Researcher: The target is profilin from Cyclophyllidea: MSWNEIVESILKYNGASCACLAGIDGNIWASSPDFKPTQAEILKMIKVASGTEAESFTVNGKKVITVKCGDNELSATGNDYAVDVRVLKTMVIITGNSKPKDIPGVNRLLATAGNAMAEHLSHSGY

The starting antibody Fv, numbered sequentially along each chain, is: VH: QVQLQQSGPRLVRPSQTLSLTCAISGDSISTGGALWSWIRQSPSRGLEWLGRTYYLLKWKNDYAVSVKSRITVNPDTSRNQFTLQLNSVTPEDTALYYCARVPVGPEFPSFKYWGQGTLVTVSS VL: QSALTQPASVSGSPGQSITISCTGTSSDVGRGFAATWYQQHPDKAPKVLLYGNSIRPSGVSSRFSGSKSGNTASLTISGLQAEDQADYHCSSYKTPDELVFGGGTKLTVL

Folding the sequences together gives this model.
Amino acid sequence: MSWNEIVESILKYNGASCACLAGIDGNIWASSPDFKPTQAEILKMIKVASGTEAESFTVNGKKVITVKCGDNELSATGNDYAVDVRVLKTMVIITGNSKPKDIPGVNRLLATAGNAMAEHLSHSGY
Amino acid sequence: QVQLQQSGPRLVRPSQTLSLTCAISGDSISTGGALWSWIRQSPSRGLEWLGRTYYLLKWKNDYAVSVKSRITVNPDTSRNQFTLQLNSVTPEDTALYYCARVPVGPEFPSFKYWGQGTLVTVSS
Amino acid sequence: QSALTQPASVSGSPGQSITISCTGTSSDVGRGFAATWYQQHPDKAPKVLLYGNSIRPSGVSSRFSGSKSGNTASLTISGLQAEDQADYHCSSYKTPDELVFGGGTKLTVL
């Protein structure tokens, strides 16, 4: 299964409309169209997921507010994106929605996709 | 390009500590994202994964349950190497020891790079 | 702490197809942990043949293929050649933090 196919499988989850898979070095391996967080944004998300506090940061150039972070997990939301971030040993999984105000409870839906993909990829050695 | 070169004693007495070193060339242990592992092989048990070290904001370790109480794997960033220490060895620890690397990137979540192997005999 | 079970040996004639099994449990191979296969010639370190159950790294012949069903991963070698005579090892994660190998299979090409 290619990384593009993994992105496509993430997008089949309810509430997931964008996704990005990157190495722990912040280099993107695959992403959905029009969703390409910068390397600096990806490295920041990794630090926040690991427990470094930040009230806000940017994803794909748009501001989001941290909802929950720690233990290699991050949930954040803003006007333009909601995201769930999972940090594995060698990669990061970013699952998002580009119209978060249209979906009540969107972060909970993104966490379902994030949990499933983190389990699958960690089982492959990532 | 990446090469792993092992060193260390080949004969260790029971109850002592087995210590091996894996020197890295063609890559830096400090770059992050790679998994630096020790694996051993014996006729009776085949390949056994012992443990690894890796960097994610700090150095972390995972160890096989069978050796967890006796093993330490440490990075040495100043010398671009990593080490295996296995305490309280018995003759059952006699094996061919390999260091190995899982590379950074999407294509190889497996042991692509291996050291040359060091046969360690544990005997009185 | 389950070991992965492989047959100790298999044999085949040039041109035939052979399959090597790697059987785990519902908590490793059967839980969705992907199998990796290694080929090892005498006095050499193992070489990756397949990862992710069925994905070949660049430079590995299409004669090598893999699959998984239930608790068992399988390596199939088609068009068997003399140089395929080697030891074959499977591995899988037992937990996200612990990897295990099978006992190994010696392939003899008759």

Modeller: All structures and binding outcomes here are computed rather than measured.

Researcher: The first step is heavy L56N, in CDR-H2, where the leucine rests against target Ile24 and Val87. Before I order it, does it hurt binding?

Modeller: Yes, predicted binding suffers. No reliable pose emerges, but polar asparagine probably suits those hydrophobic neighbours poorly. Leucine stays.

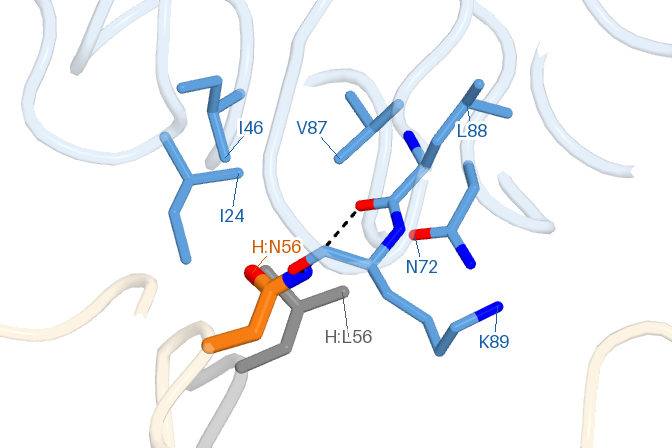
Heavy L56N, old side chain gray and new orange, with target residues including Ile24 and Val87 in blue. In every panel, a dashed line is a polar contact in that particular model; the discussion ignores those that don't recur across predictions.

Researcher: In CDR-H3, heavy Gly105 grazes target Trp29 and Tyr126. Heavy Pro106 lies against target Trp3 and Trp29, with backbone hydrogen bonds to Trp3 and Tyr126. Does G105L+P106Y damage the interface?

Modeller: Yes, binding is expected to suffer greatly. The pose is uncertain; two bulkier residues may crowd the aromatic patch or reshape the loop.

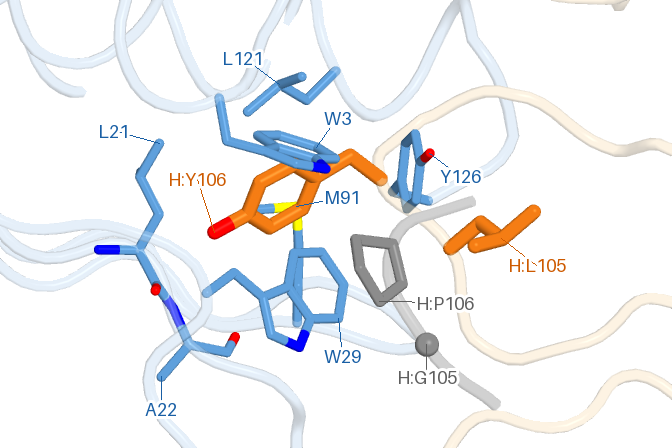
Heavy G105L+P106Y laid onto the earlier pose, with target Trp3, Trp29 and Tyr126.

Researcher: Heavy P106S+P109L replaces that same proline and another that contacts target Tyr126. Has binding improved over the running best?

Modeller: No, predicted binding has declined. The new contacts cannot be placed reliably, but losing both prolines plausibly makes CDR-H3 too flexible.

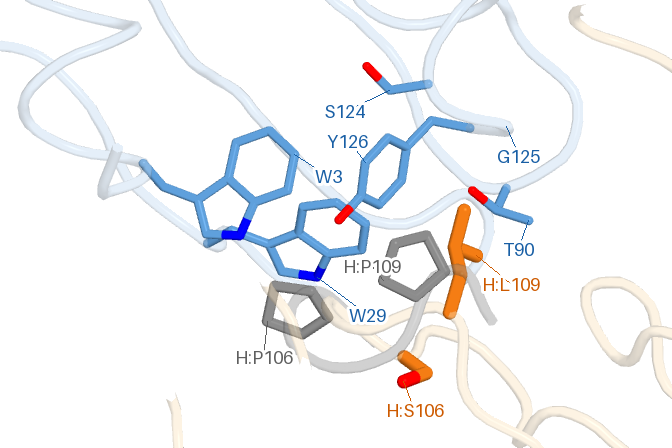
Heavy P106S+P109L with target Trp3, Trp29 and Tyr126.

Researcher: Heavy Leu57 in CDR-H2 leans on target Lys47, and light Gly32 in CDR-L1 brushes target His123. Would heavy L57T + light G32D make the binder better?

Modeller: Probably, yes; it is predicted to improve and becomes the running best. Heavy Thr57 only skims target Ile46 and Ser50, while light Asp32 meets target His120 and hydrogen-bonds to it. Light Pro96 gains contact with target Ser122 and His123 as light Arg31 and Phe33 leave His123. The new hydrogen bond may help, though neither mutation is tested alone.

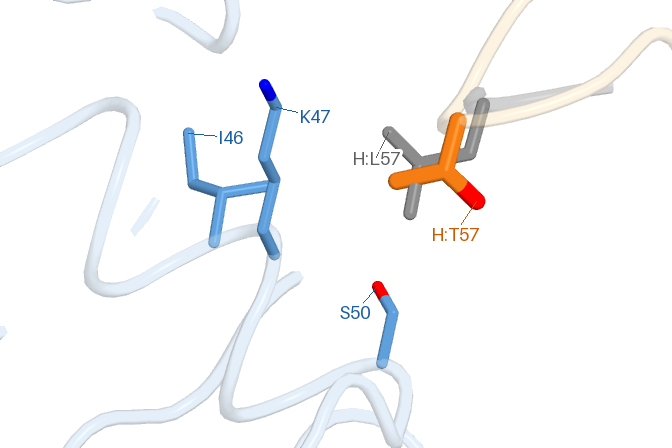
Heavy L57T with target Ile46, Lys47 and Ser50.

Researcher: Heavy Ser110 in CDR-H3 has no lasting target contact. Does the S110G variant hold on more tightly?

Modeller: Seemingly yes, as modelled, so it becomes the running best. Glycine makes no lasting contact either, and heavy Phe108 loses its contacts with target Ser124 and Tyr126, including a backbone hydrogen bond. The contacts do not explain the gain; perhaps glycine relieves strain in the loop.

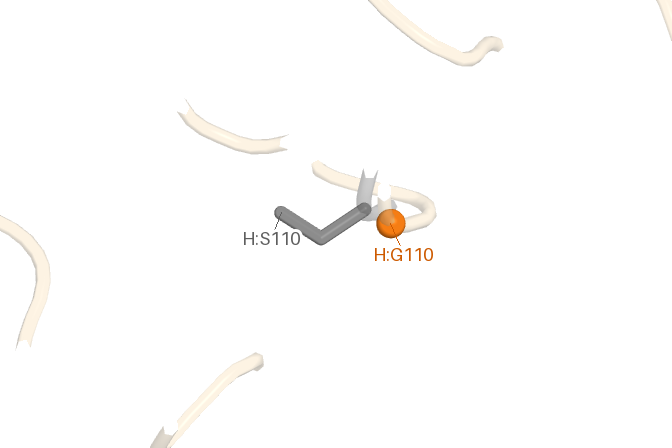
Heavy S110G, with no target residue near enough to draw.

Researcher: Heavy Leu56 sits against target Ile24 and Val87, and light Asp97 in CDR-L3 forms a salt bridge with target Lys89. Is heavy L56R + light D97E a poorer binder than the running best?

Modeller: Yes, it is predicted to be far poorer. The arginine touches target Ile24 and Lys89 and hydrogen-bonds to the backbone of Val87 and Leu88, but the glutamate loses the salt bridge. Adding positive charge beside Lys89 while withdrawing its acidic partner probably outweighs the new bonds.

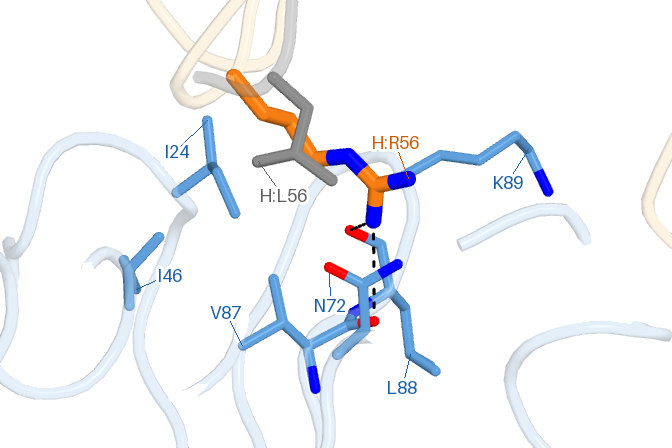
Heavy L56R with target Ile24, Val87, Leu88 and Lys89.

Researcher: Heavy Thr57 now rests on target Ser50, and light Thr95 in CDR-L3 grazes target His123. Before I order heavy T57F + light T95D, does it hurt binding?

Modeller: No, the prediction is essentially neutral, and the running best stands. Phenylalanine spreads across target Ile46, Lys47 and Ser50, while aspartate still just grazes His123. Covering more of that helix brings no evident gain in this pairing.

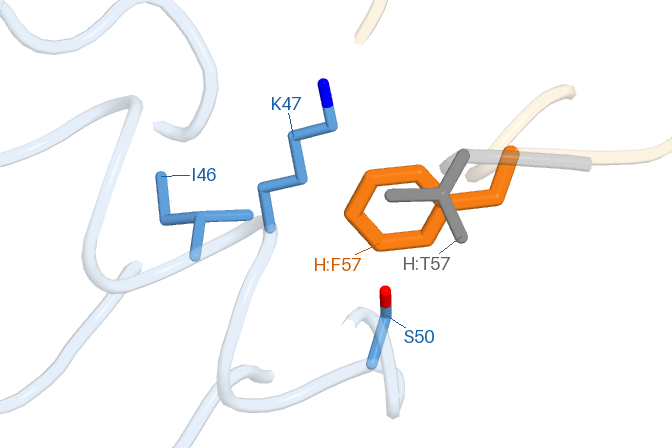
Heavy T57F with target Ile46, Lys47 and Ser50.

Researcher: Heavy Pro106 nestles against target Trp3 and Trp29. Can you tell me whether P106W damages the interface?

Modeller: Yes, modelled binding suffers. Tryptophan still touches both and has a backbone hydrogen bond to Trp3, so the contacts alone do not account for it. Proline's compact, rigid ring probably fits better.

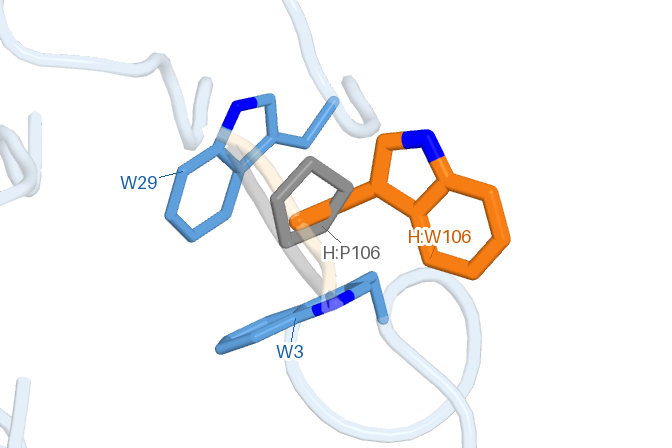
Heavy P106W with target Trp3 and Trp29.

Researcher: In CDR-H2, heavy Tyr54 lies along target Lys89, and heavy Leu56 covers target Ile24 and Val87. Compared with the running best, does Y54D+L56F improve binding?

Modeller: No, predicted binding declines sharply, with no dependable pose. Aspartate might seem a good partner for lysine, but it gives up the ring's broad surface, and phenylalanine may be too bulky for leucine's place. Either could be responsible.

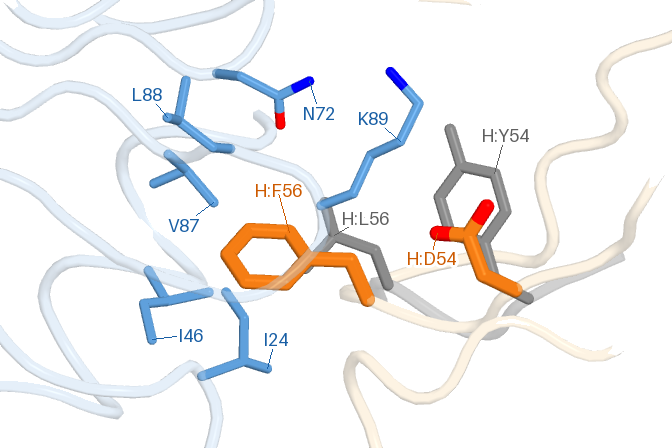
Heavy Y54D+L56F laid onto the earlier pose, with target Ile24, Val87 and Lys89.

Researcher: Heavy Gly33 in CDR-H1 lightly touches target Ile24, Lys89 and Thr90. Would G33I make the binder better?

Modeller: Probably not; the prediction looks worse. Isoleucine reaches target Ile24 and Asp25, and heavy Val104 picks up target Thr90, but light Pro96 loses a backbone hydrogen bond to target Lys89. The branched side chain may shift how the loops settle around that lysine.

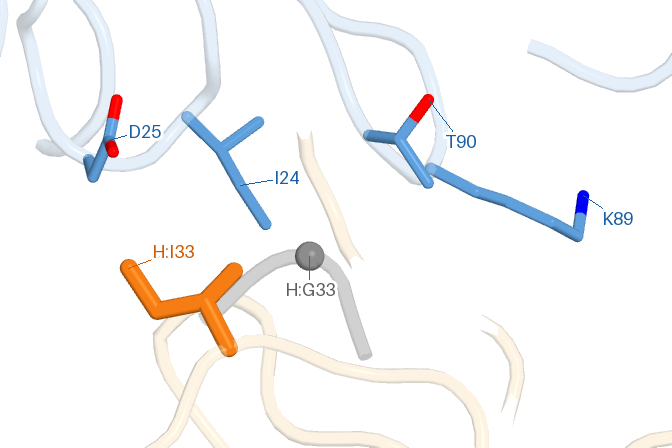
Heavy G33I with target Ile24, Asp25, Lys89 and Thr90.

Researcher: In CDR-L3, light Lys94 has no consistent target contact, while light Asp97 pairs with target Lys89. Does the K94Q+D97E variant hold on more tightly?

Modeller: Seemingly not; its computed grip stays similar, and it is not carried forward. Glutamine brushes target His123, glutamate again loses the salt bridge, and heavy Leu35 gains contact with target Lys89. The bridge thus seems dispensable here, which hints that arginine is the larger problem in heavy L56R + light D97E.

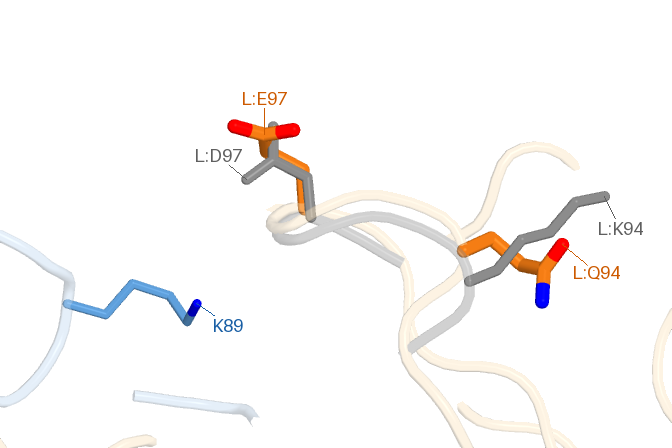
Light K94Q+D97E with target Lys89.

Researcher: Heavy Gly32 in CDR-H1 just reaches target Ile24, and heavy Thr57 rests on target Ser50. Is G32K+T57L a poorer binder than the running best?

Modeller: No, it is predicted to be better and becomes the running best. Lysine lies against target Ile24 and Asp25, and the restored leucine against target Ile46 and Lys47. Both add nonpolar contact, and lysine's charge may suit Asp25, although no salt bridge appears. Their contributions cannot be separated.

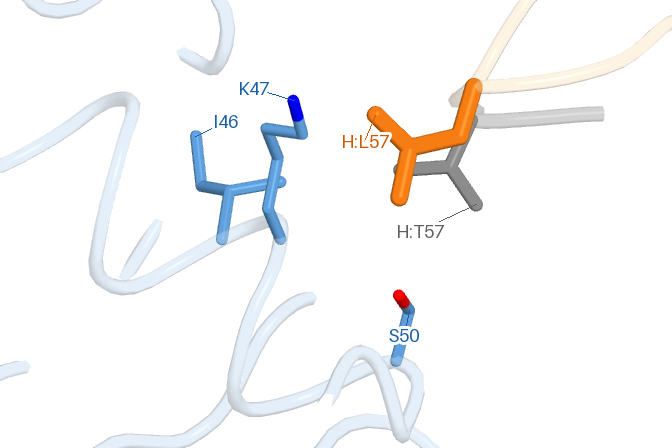
Heavy T57L with target Ile46, Lys47 and Ser50.

Researcher: Heavy L57S+P109S replaces that leucine and the proline lying against target Gly125 and Tyr126. Before it goes on the order sheet, does it hurt binding?

Modeller: Yes, predicted binding suffers badly. Neither serine keeps a stable contact, heavy Lys32 slips off target Asp25, and heavy Leu56 leaves target Val87. Small polar residues probably cannot replace the nonpolar surface lost at two separate sites.

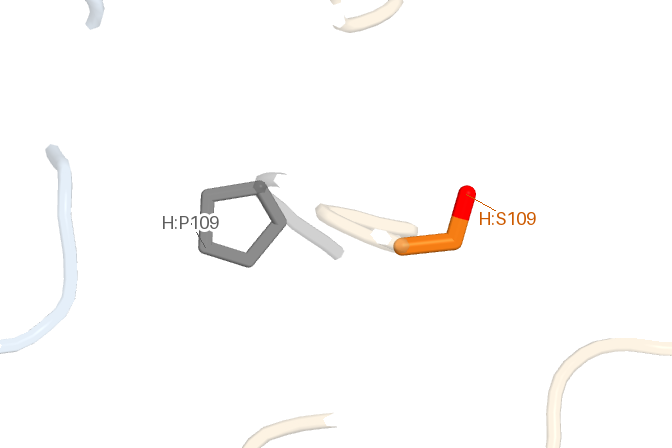
Heavy P109S, with the old binder laid onto the new pose and no target residue near enough to draw.

Researcher: Light Pro96 in CDR-L3 sits against target Ser122 and His123. Does P96I damage the interface?

Modeller: Yes, binding is expected to suffer severely. Isoleucine keeps both contacts and makes a backbone hydrogen bond to target Lys89, so the contacts leave the loss unexplained. Proline may be holding the loop in shape.

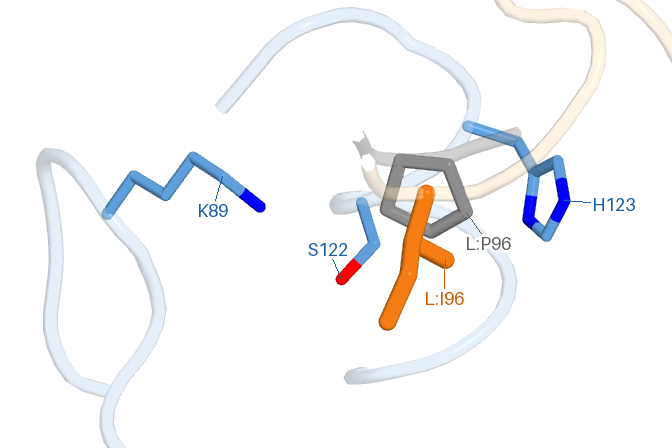
Light P96I with target Lys89, Ser122 and His123.

Researcher: Which design ranks best overall?

Modeller: The one carrying heavy G32K+S110G and light G32D, with heavy Leu57 as at the start. It is predicted to bind far better than the starting design, with a confidently modelled interface: VH: QVQLQQSGPRLVRPSQTLSLTCAISGDSISTKGALWSWIRQSPSRGLEWLGRTYYLLKWKNDYAVSVKSRITVNPDTSRNQFTLQLNSVTPEDTALYYCARVPVGPEFPGFKYWGQGTLVTVSS VL: QSALTQPASVSGSPGQSITISCTGTSSDVGRDFAATWYQQHPDKAPKVLLYGNSIRPSGVSSRFSGSKSGNTASLTISGLQAEDQADYHCSSYKTPDELVFGGGTKLTVL

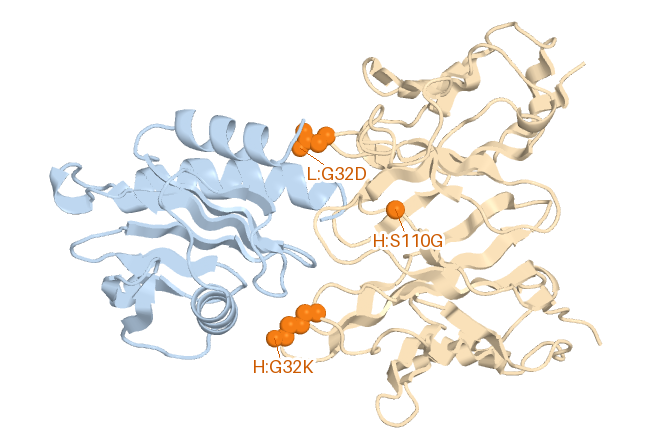
The final complex, target pale blue and binder pale orange, with side chains that differ from the start as orange spheres.

Researcher: What does this target want from a binder?

Modeller: The predictions favor leucine at heavy 56 against target Ile24 and Val87, and tyrosine at heavy 54 along target Lys89. They favor compact prolines at heavy 106 against target Trp3 and Trp29, at heavy 109 against target Gly125 and Tyr126, and at light 96 against target Ser122 and His123. Heavy 54 and 109 are judged only from paired mutations.

Glycine is preferred at heavy 33 and 110. Lysine at heavy 32, beside target Asp25, and aspartate at light 32, beside target His120, each belong to an improving pair. Heavy 57 appears tolerant of leucine, threonine or phenylalanine, and light Asp97's salt bridge may be optional.

The predictions argue against polar or positive residues at heavy 56, bulk at heavy 33, and replacing the interface prolines, even when the substitute makes additional contacts.